The target is an Hpt domain-containing protein from Lutimaribacter.

Target sequence: MKTAEARDTSGQLEQAIEGLRQKFLRELDERIFAFEDAMAQIRNGSNTQHALRHIHAMAHKQAGIAPSLGFAQIGEISRDLEGKIEKTLSDPDCAEKHQAWHKSLELLLDEMEQQLPDLA

Starting nanobody, numbered sequentially along its chain: EVQLVESGGGLVQAGGSLGLSCSASGLTISKYSMGWYRQAPGKQREFVARIGVGGYAGYADTVKGRFTISRDNAKNTVYLQMNSLKPEDTAVYYCSSFKHVEPEYWGQGTLVTVSS

The predicted pose of the binder on its target:
């Protein structure tokens, strides 16, 4: 026997997850903008290390959140990007490390854009 | 061949308004982030506004509340509405487009002069 209270808790959990999923989607374009803004700072050579740490922080947060909301591929690519940035921060002299995280960021942003609703 | 062509620049009195537009050819702007930058004489080019593929818009602190970026994907055109203009807004305004880590495309610019 599952009590009415336990069934209500399960339904409340499903509604909460759906709410978080919808919030994730509503904020997706702003997150894309933030990644692109940080990349622009790196491209211009201003605050490059700060901008890279910001990309890392955003990727870390997204890797933690996206899989449980049903965005496994966004989560996977975010985790991959996070790891590549960590390698870059630990050995800043390696040019190949810069190329690796660039590709991961491009793939991440492509995947995030695919989840955006069509604009009319 | 990608071309971004800005128009709408001119001379305007302080406190006035001016609308800029940027017509694109050779690319479909609906797939690109679009932006406006400006360069005053003797200064470095600076960010003004950008609008993402999904419509989220961001602004430099110096223009927030006065400028509005918008896009019309059907016309392949980006706009910058500039209100409450100040002499320090005097600059050549450039339209740009980019996608993620790709290099930006740039227009040739349009001059805005704000007289006191």

All structures and outcomes here are computed, so every statement about binding is a prediction from a modeled interface rather than a measurement.

Tyr56→Leu, in the binder's CDR2, ranks lower than the starting design. Tyrosine packs against target Asp29, Glu30 and Phe33 and hydrogen-bonds to Glu30. Leucine touches the same residues but has no hydroxyl to offer Glu30, and the backbone bonds from binder positions 55 and 56 to Asp29 also disappear. Nonpolar contact alone seems insufficient on this partly acidic patch.

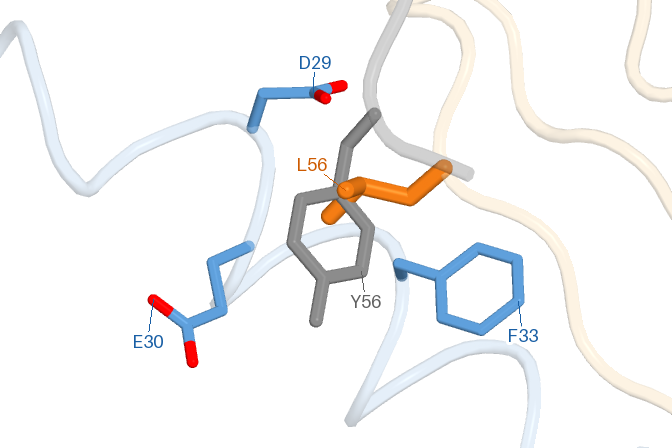
Tyr56→Leu beside target Asp29, Glu30 and Phe33, with the old side chain gray, the new one orange and target residues blue. These views use one predicted model apiece and draw its polar contacts as dashes; only those that persist from model to model count as bonds in the text.

The predicted effect of Gly54→Asp is strongly negative. This CDR2 glycine hydrogen-bonds through its backbone to target Asp29, whereas the variant cannot be placed reliably on the target. A carboxylate so near Asp29 would plausibly be repelled.

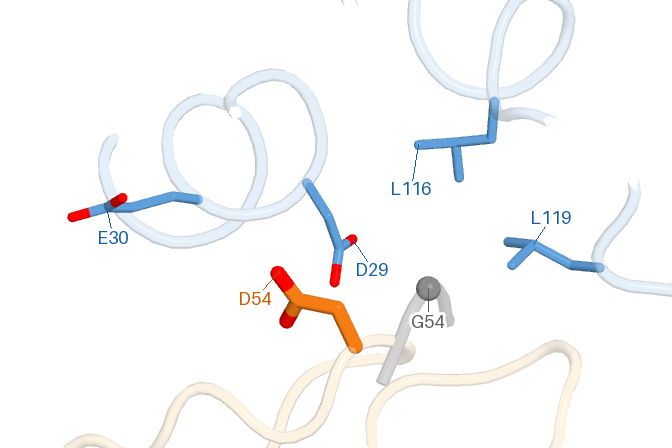
Gly54→Asp with target Asp29, Glu30, Leu116 and Leu119.

With His100→Gln in CDR3, the nanobody is far less likely to bind, by the model. Histidine lies against target Leu109, Asp110 and Glu113 and hydrogen-bonds to Asp110. The glutamine design has no dependable binding mode to inspect. Glutamine can also donate hydrogen bonds, so the flat, compact ring may be what matters.

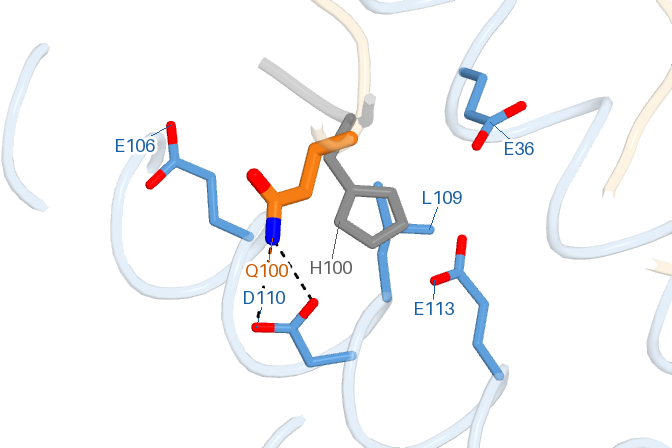
His100→Gln among target Glu36, Glu106, Leu109, Asp110 and Glu113.

Val101→Gly is predicted to be beneficial, and this design becomes the incumbent. The CDR3 valine packs against target Met39, Leu105 and Glu106; glycine gives that up and makes a backbone hydrogen bond to target Glu36. Binder Val53 gains a backbone bond to target Asp29 and binder Glu102 settles against target Arg43, while binder Ser33 and Phe98 lose their contacts with Glu36. Removing the branched side chain probably lets the loops seat more favorably.

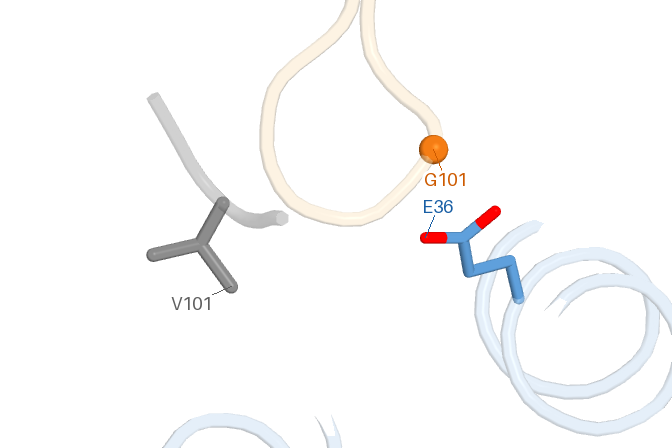
Val101→Gly near target Glu36, with the old binder laid onto the new pose.

Tyr56→Leu, now on the Gly101 background, ranks much lower than the incumbent. Leucine still touches target Glu30 and Phe33 but loses all contact with Asp29, along with the hydrogen bond to Glu30. The newly gained backbone bonds go too: binder Val53 releases target Asp29, and binder Gly101 switches from target Glu36 to Arg43. Tyrosine thus appears to help position both loops.

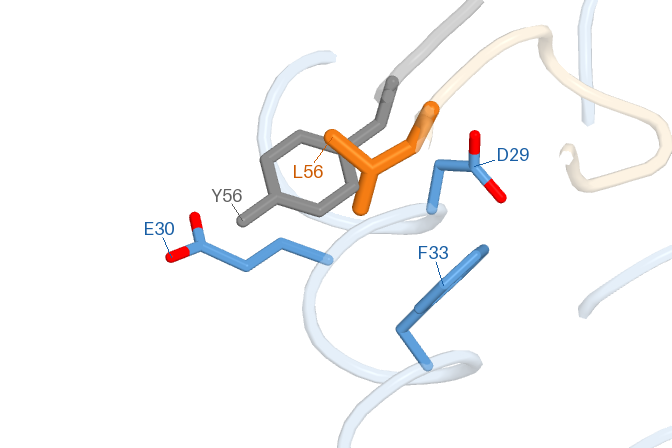
Tyr56→Leu on the Gly101 background, with target Asp29, Glu30 and Phe33.

Ser33→Arg/Gly52→Ser/Gly55→Arg is predicted to be strongly deleterious. In CDR1, Arg33 replaces a marginal contact with salt bridges to target Glu36 and Glu113, and in CDR2, Ser52 hydrogen-bonds to target Asp29. However, binder positions 55 and 56 lose their backbone bonds to Asp29, and binder His100 leaves target Leu109. The new side-chain bonds apparently fail to compensate, though no single swap can be blamed.

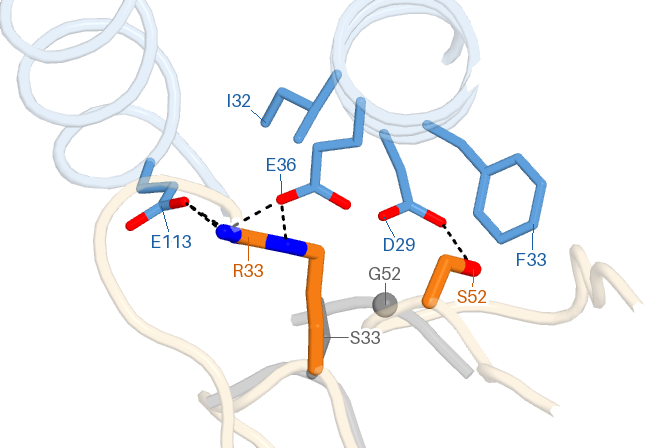
Ser33→Arg and Gly52→Ser with target Asp29, Ile32, Phe33, Glu36 and Glu113.

For Gly54→Arg/His100→Arg/Glu102→Leu, the predicted effect is negative. Binder Arg54 keeps the backbone bond to target Asp29 and reaches Leu25, Leu116 and Pro117, so this position can accommodate a side chain. Binder Arg100 forms salt bridges with target Glu106, Asp110 and Glu113. Against these gains, binder Leu102 touches target Arg43 without the former salt bridge, and binder Tyr56 loses its bond to target Glu30. The three effects cannot be separated.

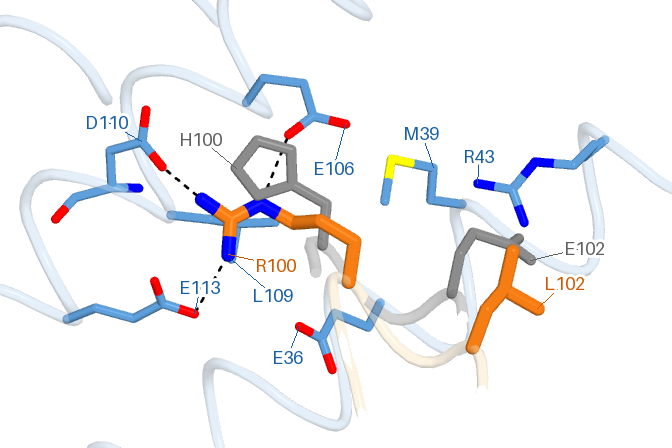
His100→Arg and Glu102→Leu with target Glu36, Arg43, Glu106, Leu109, Asp110 and Glu113.

The model makes Ser33→Trp/His100→Asp/Glu102→Gln much less likely to bind. No trustworthy complex emerges, so any explanation rests on the old contacts. Tryptophan adds bulk where serine grazes target Phe33, aspartate puts a negative charge near target Glu106 and Asp110, and glutamine removes the charge paired with target Arg43. Any of these could contribute.

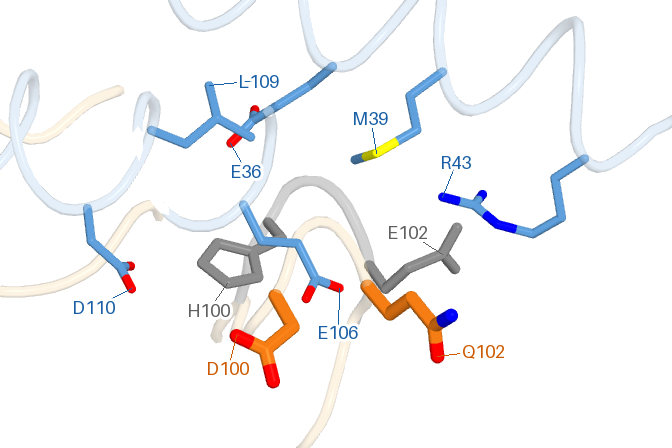
His100→Asp and Glu102→Gln laid onto the earlier design's pose, with target Glu36, Arg43, Glu106, Leu109 and Asp110.

Arg50→Val/Gly54→Asn/Tyr56→Lys ranks far lower, and its placement on the target is uncertain. In the incumbent, binder Arg50 packs on target Phe33 and forms salt bridges with Glu36 and Asp37, which valine cannot do. The design also removes the Tyr56 ring from that same phenylalanine and alters a glycine bonded to target Asp29. Several CDR2 supports are disturbed at once, and their individual costs are unknown.

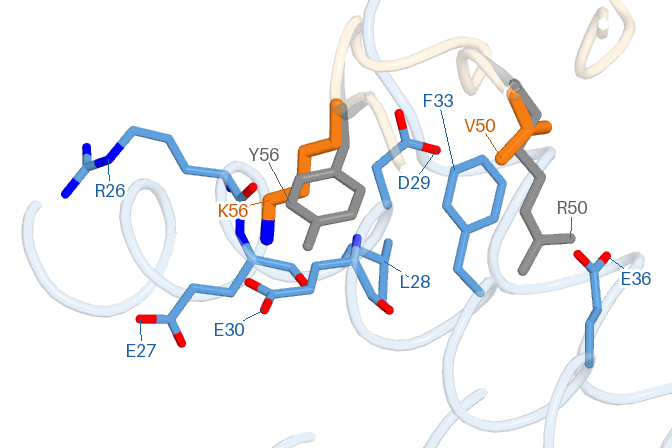
Arg50→Val and Tyr56→Lys laid onto the earlier design's pose, with target Asp29, Glu30, Phe33 and Glu36.

Val53→Ile/Gly55→Leu/Gly58→Lys has a positive predicted effect, and all three swaps are carried forward in the new incumbent. Binder Ile53 keeps valine's contact with target Leu116 and adds Glu113, while binder Leu55 reaches target Leu119; both retain their backbone bonds to Asp29. Binder Lys58 lies along target Phe33 and takes over the salt bridge to Asp37 from binder Arg50. Framework residues Arg71 and Asn73 now pack against target Ala120 and Asp118, respectively. The likely benefit is a wider interface with the Asp29 bonds intact, although credit belongs to the set.

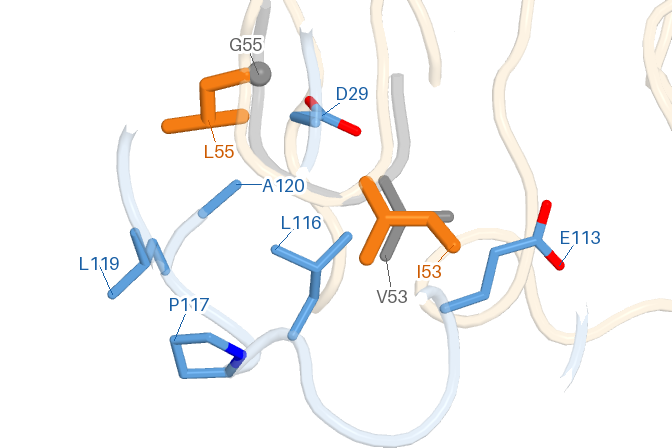
Val53→Ile and Gly55→Leu with target Asp29, Glu113, Leu116, Pro117, Leu119 and Ala120.

Lys31→Tyr, in CDR1, is less likely to bind than the incumbent, by the model. Lysine only brushes target Glu113, and tyrosine finds no stable partner. Elsewhere, binder Arg71 and Asn73 lose their contacts with target Ala120 and Asp118. Removing a positive charge near an acidic surface may matter, but the local contacts do not explain the result.

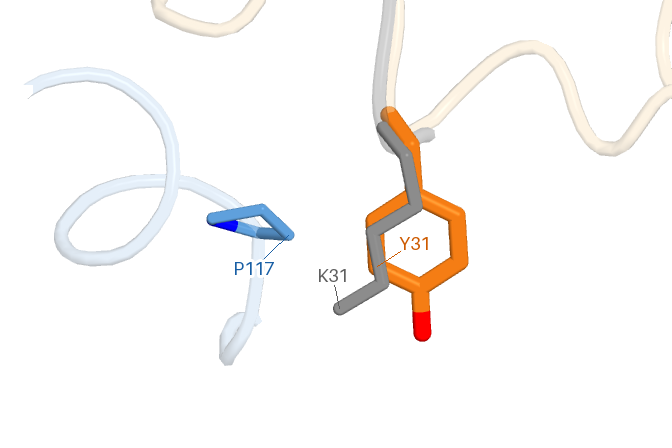
Lys31→Tyr near target Pro117.

The neighboring swap Ser30→Ala is predicted to be neutral, and the incumbent is retained. Both residues make only glancing contact with target Asp118, and nothing else changes at the interface. The serine hydroxyl seems to contribute little.

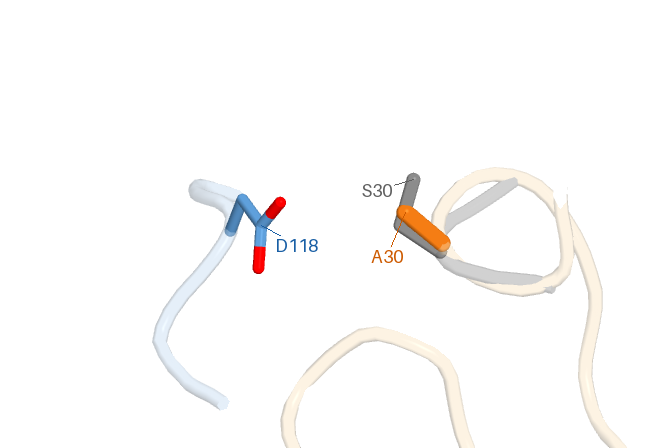
Ser30→Ala near target Asp118.

Leu55→Pro ranks lower. Leucine packs on target Leu119 and bonds through its backbone to Asp29, whereas proline scarcely reaches either. Proline has no amide hydrogen to donate and restricts the loop's shape, which probably accounts for this. Binder Arg71 and Asn73 also lose their packing against the target's C-terminal loop.

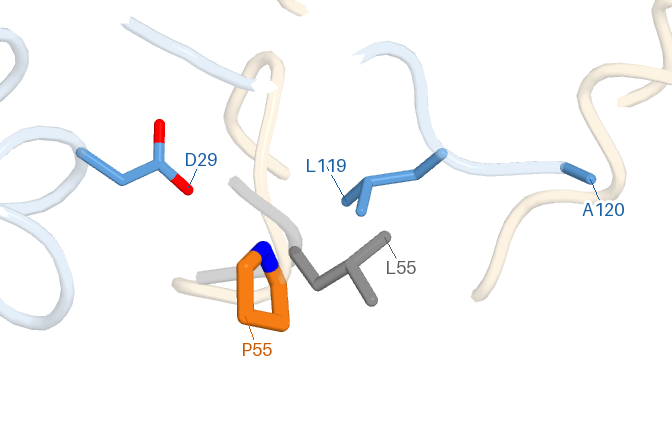
Leu55→Pro with target Asp29, Leu119 and Ala120.

Gly52→Thr has a large negative predicted effect. Where glycine makes little contact, threonine packs against target Asp29 and Phe33 and hydrogen-bonds to Asp29. Yet binder Tyr56 loses its backbone bond to Asp29, as it does in the design containing Ser52, and binder Ser33 and Arg71 come away from target Phe33 and Ala120. A side chain here appears to intrude on space that CDR2 needs to sit closely.

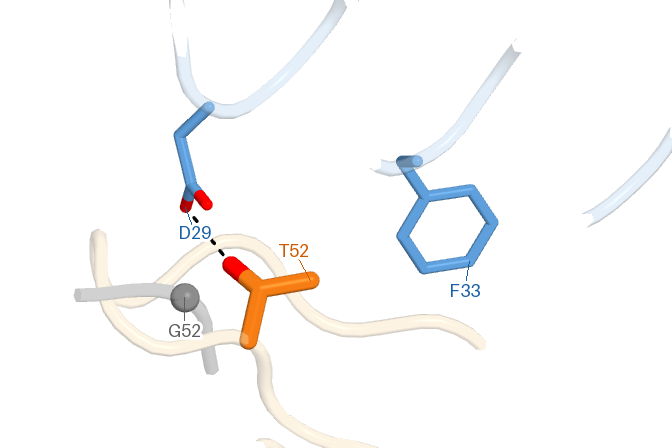
Gly52→Thr with target Asp29 and Phe33.

His100→Arg/Gly101→Asn/Glu102→Trp is predicted to be deleterious. Binder Arg100 forms salt bridges with target Glu36, Glu106, Asp110 and Glu113. Binder Asn101 hydrogen-bonds to target Asp37 but lacks glycine's backbone bond to Glu36, and binder Trp102 abandons target Arg43 without finding another partner. These losses may outweigh the new charge pairs, though arginine could itself fit less well than histidine.

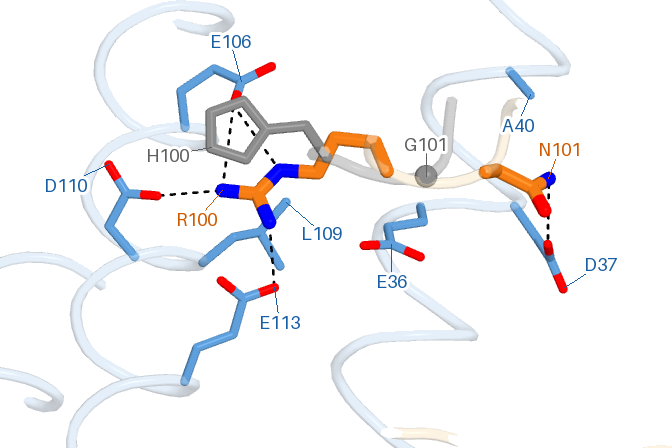
His100→Arg and Gly101→Asn with target Glu36, Asp37, Glu106, Leu109, Asp110 and Glu113.

By the model, Gly52→Tyr is far less likely to bind. The glycine sits at the edge of contact with target Asp29 and Phe33, and with tyrosine there the complex has no reliable arrangement. Together with the serine and threonine designs, this suggests that the position has little room for any side chain.

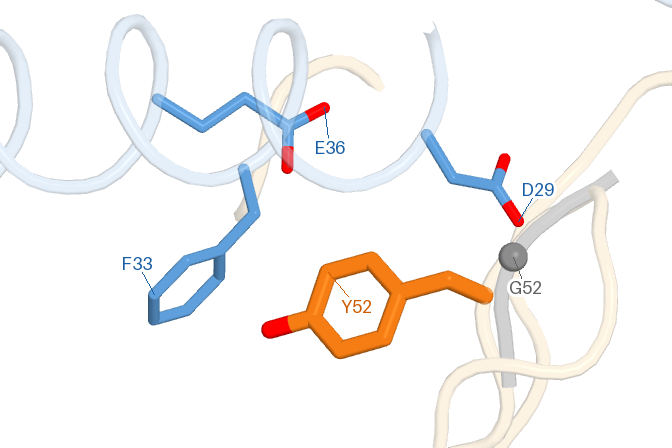
Gly52→Tyr with target Asp29, Phe33 and Glu36.

Arg50→Ala/His100→Arg/Glu102→Asp ranks well below the incumbent, by a large margin. Binder Ala50 still touches target Phe33 but cannot form arginine's salt bridge with Glu36. Binder Arg100 again pairs with the surrounding target carboxylates, Glu36 included, and binder Asp102 keeps the salt bridge to target Arg43 while losing the packing. Both designs that remove Arg50 fare very poorly, which suggests that it matters, although neither isolates it.

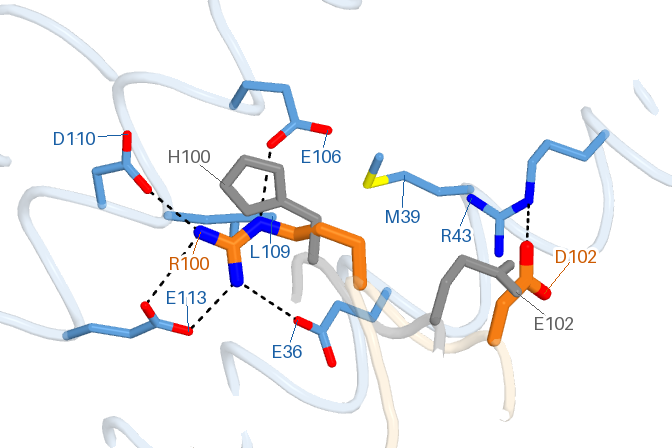
His100→Arg and Glu102→Asp with target Glu36, Arg43, Glu106, Leu109, Asp110 and Glu113.

The best design overall is Val53→Ile/Gly55→Leu/Gly58→Lys/Val101→Gly. It ranks far higher than the starting nanobody, and its interface is predicted with confidence.

Final sequence: EVQLVESGGGLVQAGGSLGLSCSASGLTISKYSMGWYRQAPGKQREFVARIGIGLYAKYADTVKGRFTISRDNAKNTVYLQMNSLKPEDTAVYYCSSFKHGEPEYWGQGTLVTVSS

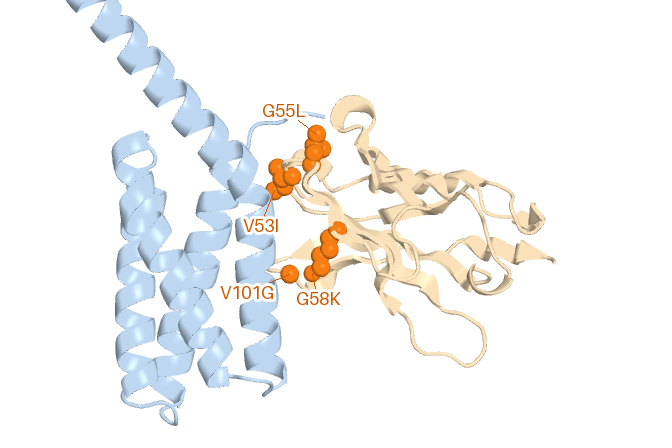
The whole final complex, with the target pale blue, the binder pale orange and side chains that differ from the start as orange spheres.

Against this target, the predictions favor a CDR2 whose backbone, at positions 53 to 56, hydrogen-bonds to target Asp29, with glycine kept at binder positions 52 and 54. Target Phe33 is best covered by the ring of binder Tyr56 and the long side chains of Arg50 and Lys58, whose charges pair with target Glu36 and Asp37. Aliphatic residues at binder positions 53 and 55 suit target Leu116 and Leu119, and accompany framework contacts with target Asp118 and Ala120.

In CDR3, the predictions favor Lys99 and His100 at target Asp110, with the histidine ring against target Glu106 and Leu109. They also favor glycine at binder position 101, whose backbone reaches target Glu36, and glutamate at 102, opposite target Arg43.

The predictions disfavor side chains at binder position 52, aspartate at 54, proline at 55, leucine at 56, glutamine at 100 and tyrosine at 31. Although the target surface is acidic, every design that introduces arginine ranks lower, always in combination with other swaps. Extra salt bridges are therefore a poor guide by themselves, and the favored designs extend the interface while preserving the close backbone fit around target Asp29 and Glu36.